The starting design is a nanobody modelled against a BrnT family toxin from Alphaproteobacteria. Its CDR1 and CDR2 loops lie along a target strand, while CDR3 reaches across both strands and helices.

Target sequence: MKIEYDPAKRQTNLETRGLDMAQAGEVFEDAHITVEDDRRDYGETRNITIGFLGGRMVVVAWTPRGTSHRIISMRKANEREQKAYGPVLGR

Starting design: EVQLVESGGGLVQPGRSLTLSCAASGSISSSYVMGWYRQAPGKQRELVAAISSGSTNYADSVKGRFTISRDNAKNSIYLQMNSLRPEDTALYYCARLSPLDGGKPYWGQGTQVTVSS

Structures and outcomes alike are computed here, with no assay behind any verdict. Numbering is sequential along each chain and follows no antibody scheme.

Binder Ser30 and Ser53 form backbone hydrogen bonds with target Glu36 and Thr34, and binder Ser31 bonds to target Glu36 and Asp38. In CDR3, Pro99 rests on target Val35, Ile48 and Ile50, and Leu100 on target Asp37 and Arg39. Binder Val33, Leu47, Ala50, Leu97, Ser98 and Lys104 meet the target's helical stretch from Arg80 to Val88. Each trial alters the best design so far, called the template.

## Trial 1

Q: What do Ser30Tyr in CDR1 and Ser53Thr in CDR2 do together?

A: The pair scores level with the template, which stays. Both positions keep their backbone bonds to the target strand, which need no particular side chain. Tyr30 adds packing against target Glu36, while binder Val33 loses target Tyr85 and binder Pro99 loses target Ile48.

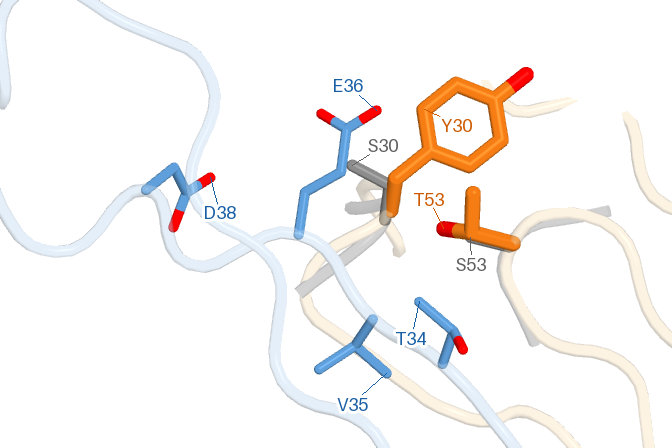
Ser30Tyr and Ser53Thr near target Thr34, Val35, Glu36 and Asp38, with old side chains gray, new ones orange and target residues blue. Throughout, dashed lines are the polar contacts of just the one model drawn; the text goes by what most predictions agree on, which may be fewer bonds.

## Trial 2

Q: How does Leu100Phe in CDR3 fare?

A: It is computed to be neutral and is not kept. The ring retains target Asp37 and Arg39 and reaches Ile48, and binder Val33 and Ser52 gain contacts on the target strand. The extra contacts bring no clear advantage.

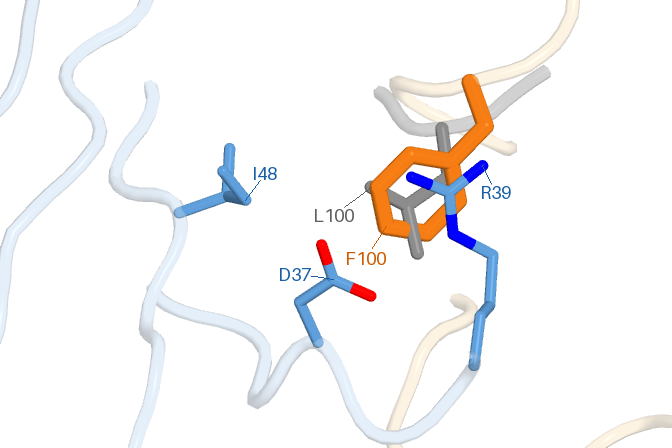
Leu100Phe beside target Asp37, Arg39 and Ile48.

## Trial 3

Q: What follows from Val33Ala in CDR1 with Leu100Tyr?

A: This variant underperforms in silico and is dropped. No reliable pose emerges. Alanine may be too small to replace valine against target Tyr85, or tyrosine's hydroxyl may fit poorly near target Asp37 and Arg39, but the two effects cannot be separated.

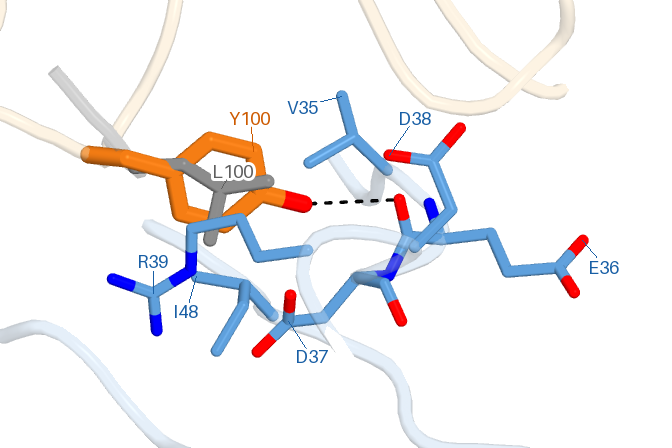
Leu100Tyr with target Val35 through Arg39 and Ile48.

## Trial 4

Q: What happens when Ser30Ala accompanies Leu100Phe?

A: The prediction is a tie, so the template stands. Ala30 keeps the backbone bond to target Glu36, suggesting that the serine hydroxyl is dispensable. Phe100 again reaches target Ile48, and binder Val33 trades target Tyr85 for target Ile33.

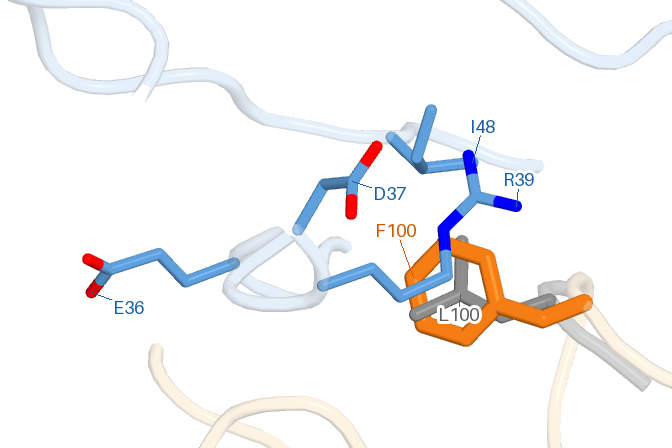
Leu100Phe among target Glu36, Asp37, Arg39 and Ile48.

## Trial 5

Q: How do Ser31Asn in CDR1 and Ser55Arg in CDR2 compare with the template?

A: They come out ahead in the prediction, and both are carried forward. Binder positions 30 and 31 give up their hydrogen bonds to the target, leaving Asn31 grazing target Thr34 and Val35. Arg55 brushes target Ala31 and His32, where serine had no stable partner.

Binder Val33 moves from target Tyr85 to target Ile33 and Val88, and binder Asn57 bonds to the backbone of target Pro87. The benefit may come from this reseating, and neither change can claim it alone.

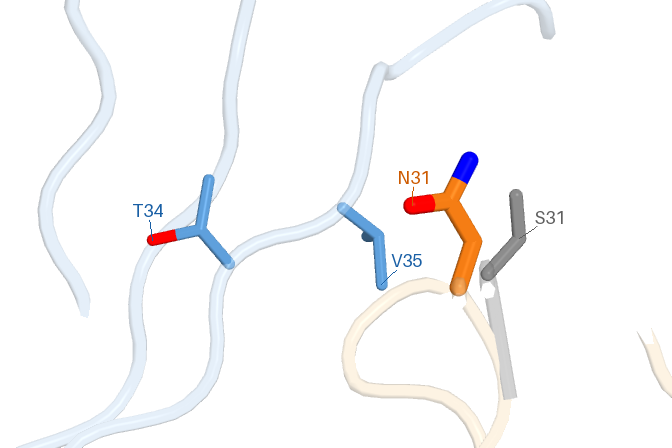
Ser31Asn near target Thr34 and Val35.

## Trial 6

Q: What is the effect of Ser98Ile in CDR3?

A: It scores far below the template and is discarded. Ser98 bonds through its backbone to target Tyr85, whereas the variant cannot be placed with confidence. Isoleucine has the same backbone groups, so its branched bulk probably crowds the site or reshapes the loop.

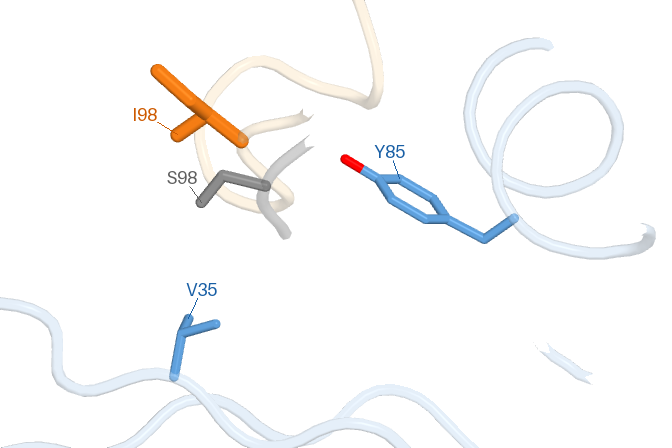
Ser98Ile with target Val35 and Tyr85.

## Trial 7

Q: Where does Gly102Leu in CDR3 land?

A: It performs on a par with the template in silico, and glycine stays. Gly102 only skims target Asn78, Arg80 and Glu81. Leu102 makes a backbone bond to that arginine, but its hydrophobic side chain finds no steady partner.

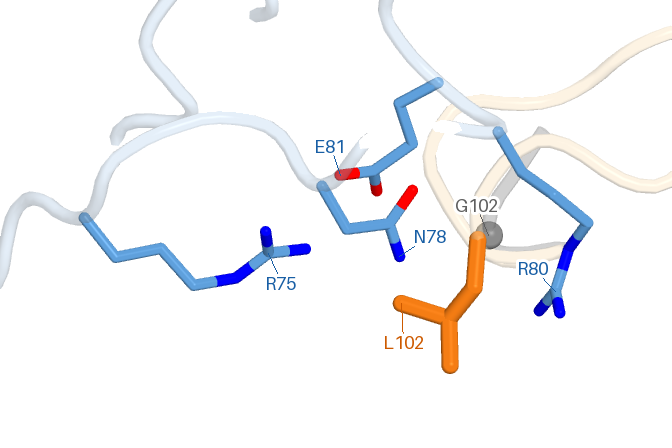
Gly102Leu near target Arg75, Asn78, Arg80 and Glu81.

## Trial 8

Q: What does Lys104Trp in CDR3 do?

A: The change is computed to make little difference and is set aside. Tryptophan lies against target Arg80, which lysine only brushes in this template, and binder Leu97 gains contact with target Ala84. Aromatic rings often pair well with arginine, yet no benefit appears here.

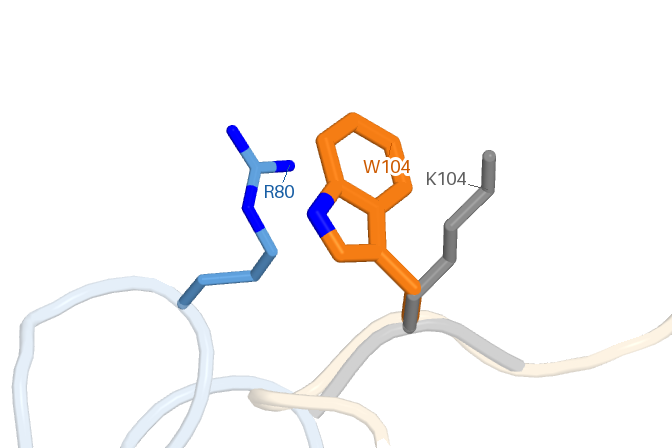
Lys104Trp beside target Arg80.

## Trial 9

Q: How does the design respond to Val33Lys?

A: This change is computed to be strongly unfavorable, so valine remains. Binder Val33 sits against the hydrophobic target residues Ile33 and Val88, and with lysine no dependable pose is found. Burying a long, charged side chain there is the likely cost.

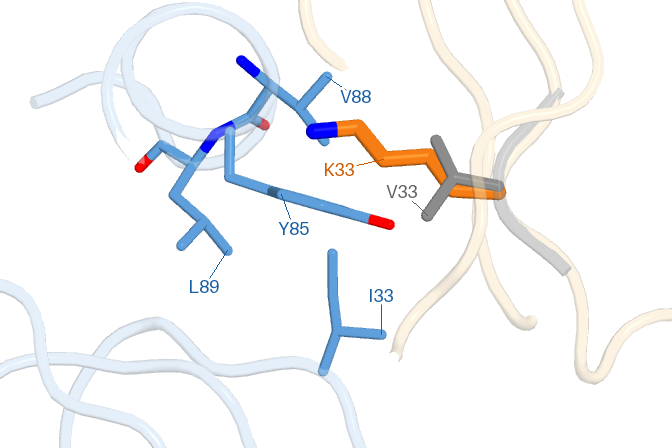
Val33Lys with target Ile33, Tyr85, Val88 and Leu89.

## Trial 10

Q: What comes of pairing Arg55Asn with Lys104Thr?

A: The pair comes out behind in the prediction and is not adopted. Asn55 lightly touches target His32 through Thr34, and Thr104 still only grazes target Arg80. Binder Val33 loses its hydrophobic partners, and binder Asn57 loses its bond to target Pro87. These indirect losses may explain the decline, though either change could cause them.

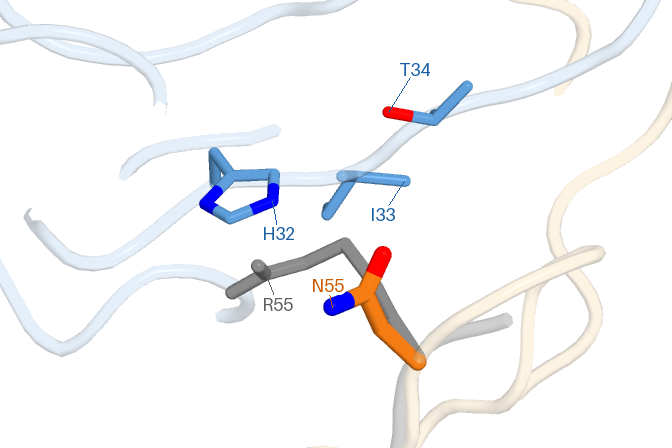
Arg55Asn near target His32, Ile33 and Thr34.

## Trial 11

Q: How does Leu100Val perform?

A: It scores below the template, and leucine is retained. Valine preserves packing with target Asp37, Arg39 and Ile48 and the backbone bond to Arg39. It misses target Val35, which leucine now reaches, so it is probably too short.

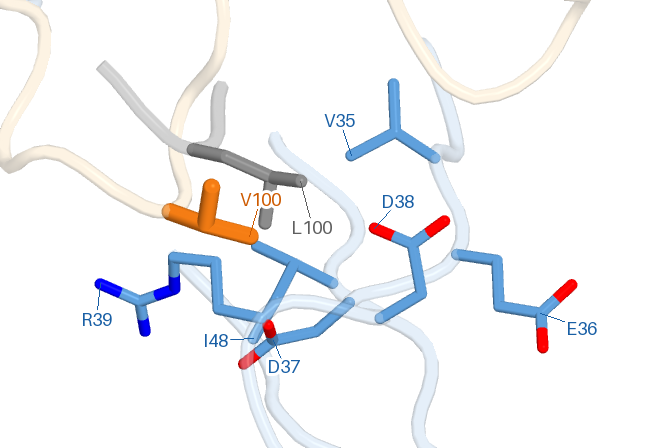
Leu100Val with target Val35 through Arg39 and Ile48.

## Trial 12

Q: What does Asn57Phe in CDR2 bring about?

A: It outperforms the template in silico and is kept. A hydrogen bond to the backbone of target Pro87 gives way to packing against that proline, whose nonpolar ring plausibly suits an aromatic face. Binder Asn31 and Tyr32 also settle onto target Thr34 and Val35, although binder Val33 loses target Ile33 and binder Ala50 loses target Val88.

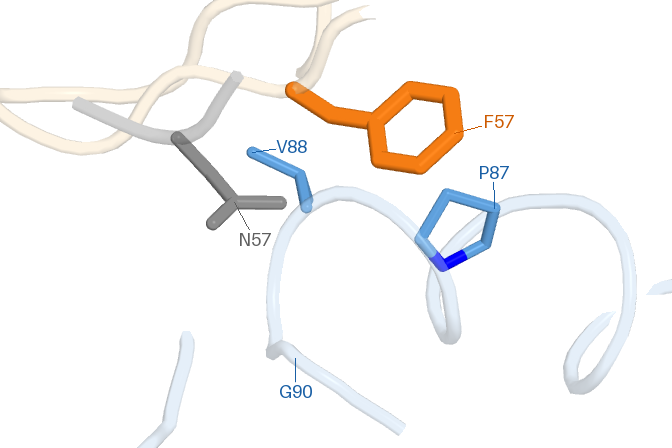
Asn57Phe beside target Pro87, Val88 and Gly90.

## Trial 13

Q: What is the result of Leu100His?

A: Histidine is computed to be unfavorable, leaving the template unchanged. It still meets target Asp37, Arg39 and Ile48, but loses target Val35 and the backbone bond to Arg39. Since phenylalanine is tolerated in the starting design, polarity seems a likelier problem than ring shape.

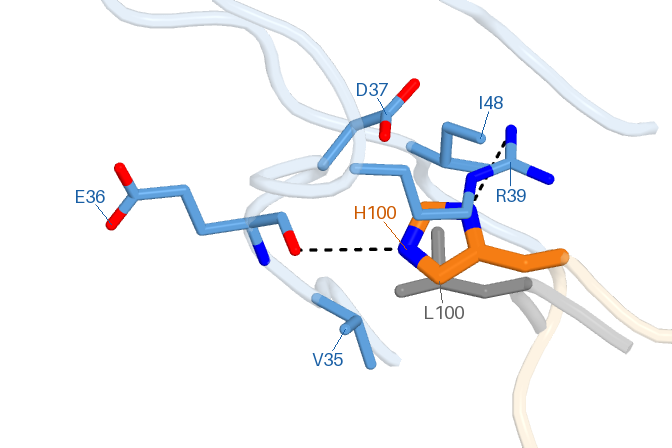
Leu100His among target Val35, Glu36, Asp37, Arg39 and Ile48.

## Trial 14

Q: How does Leu97Phe in CDR3 fare?

A: The variant scores above the template and replaces it. Leucine touches target Ala84 and Tyr85, whereas phenylalanine keeps only Ala84, so local contacts do not explain the gain. A wider adjustment may: binder Arg55 now reaches target Leu89, binder Phe57 reaches target Val88, and the backbone of binder Gly102 bonds to target Asn78.

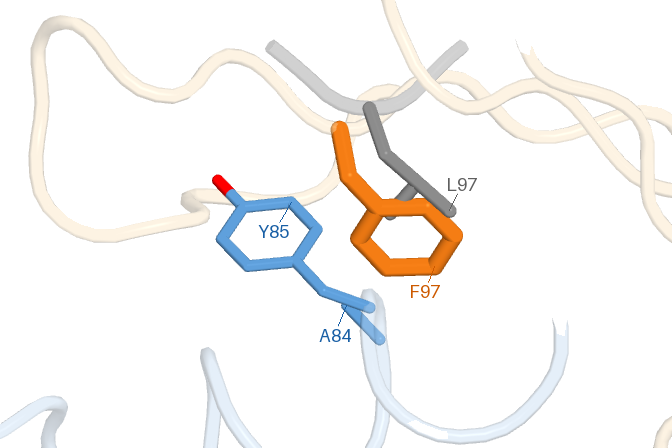
Leu97Phe beside target Ala84 and Tyr85.

## Trial 15

Q: What do Ser53Gly and Gly102Lys do in combination?

A: Together they come out ahead in the prediction and join the template. Binder position 53 has no lasting target contact before or after, and Lys102 keeps glycine's backbone bonds to target Asn78 and Arg80. Binder Pro105 gains packing on that arginine, while binder Arg55 and Gly103 lose hydrogen bonds. The contacts offer no clear explanation.

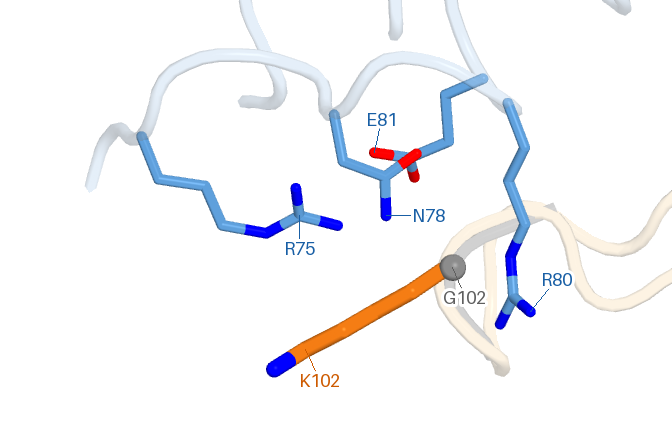
Gly102Lys near target Arg75, Asn78, Arg80 and Glu81.

## Trial 16

Q: Where do Phe57Thr and Lys104Asn leave the design?

A: It underperforms in silico, and neither change is kept. Thr57 still touches target Pro87 and Val88 and adds a bond to the proline's backbone, while Asn104 bonds to target Arg80. However, binder Ser52 loses target Ile33 and binder Pro105 loses target Arg80. The new polar bonds may not repay the lost ring and packing, though neither change is isolated.

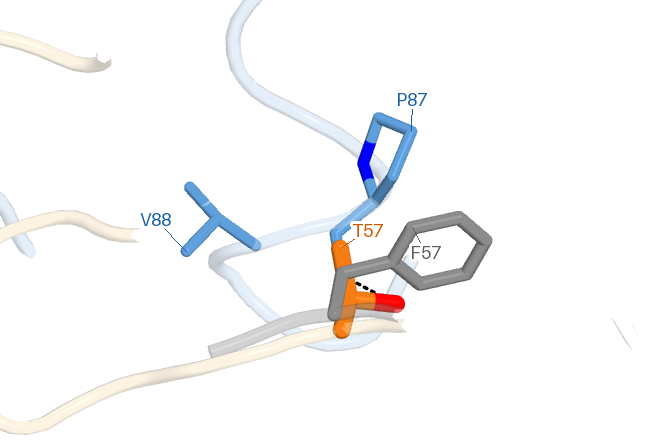
Phe57Thr beside target Pro87 and Val88.

## Trial 17

Q: What happens with Lys102Gln?

A: It scores about the same as the template, so lysine stays. Glutamine makes the same backbone bonds to target Asn78 and Arg80, and binder Gly103 regains its bond to that arginine. A positive charge at this position appears unnecessary.

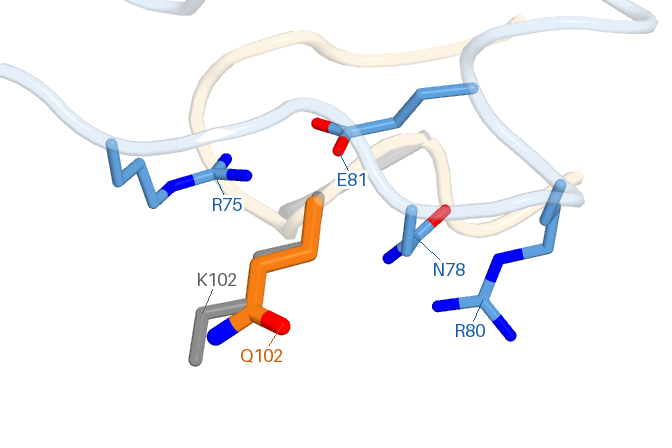
Lys102Gln near target Arg75, Asn78, Arg80 and Glu81.

## The final design and what the target wants

The best design is the template from trial 15, which comes out far ahead of the start in the prediction and has a confidently modelled interface. It carries Ser31Asn, Ser53Gly, Ser55Arg, Asn57Phe, Leu97Phe and Gly102Lys.

Final design: EVQLVESGGGLVQPGRSLTLSCAASGSISSNYVMGWYRQAPGKQRELVAAISGGRTFYADSVKGRFTISRDNAKNSIYLQMNSLRPEDTALYYCARFSPLDKGKPYWGQGTQVTVSS

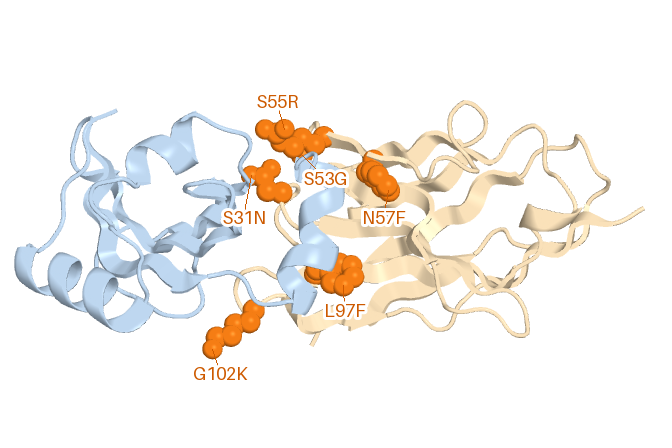
The whole final complex, with the target pale blue, the binder pale orange and side chains that differ from the start as orange spheres.

The predictions favor nonpolar cover for the target's helical surface, with phenylalanine at binder position 57 against target Pro87 and Val88, and at 97 against target Ala84. Each helps as a single change. Binder Val33 and Arg55 extend that cover, though arginine's benefit, like those of Asn31, Gly53 and Lys102, is seen only in a pair of changes.

On the target's strands, the modelled interface rests on binder Pro99 and a hydrophobic side chain with leucine's reach at 100. Binder positions 98 and 102 bond through their backbones, with small serine preferred to isoleucine at 98 and either lysine or glutamine accepted at 102.

The predictions disfavor lysine at binder position 33, branched bulk at 98, and shorter or more polar residues at 100. They also give little reason to add contacts for their own sake, such as an aromatic ring at binder position 104.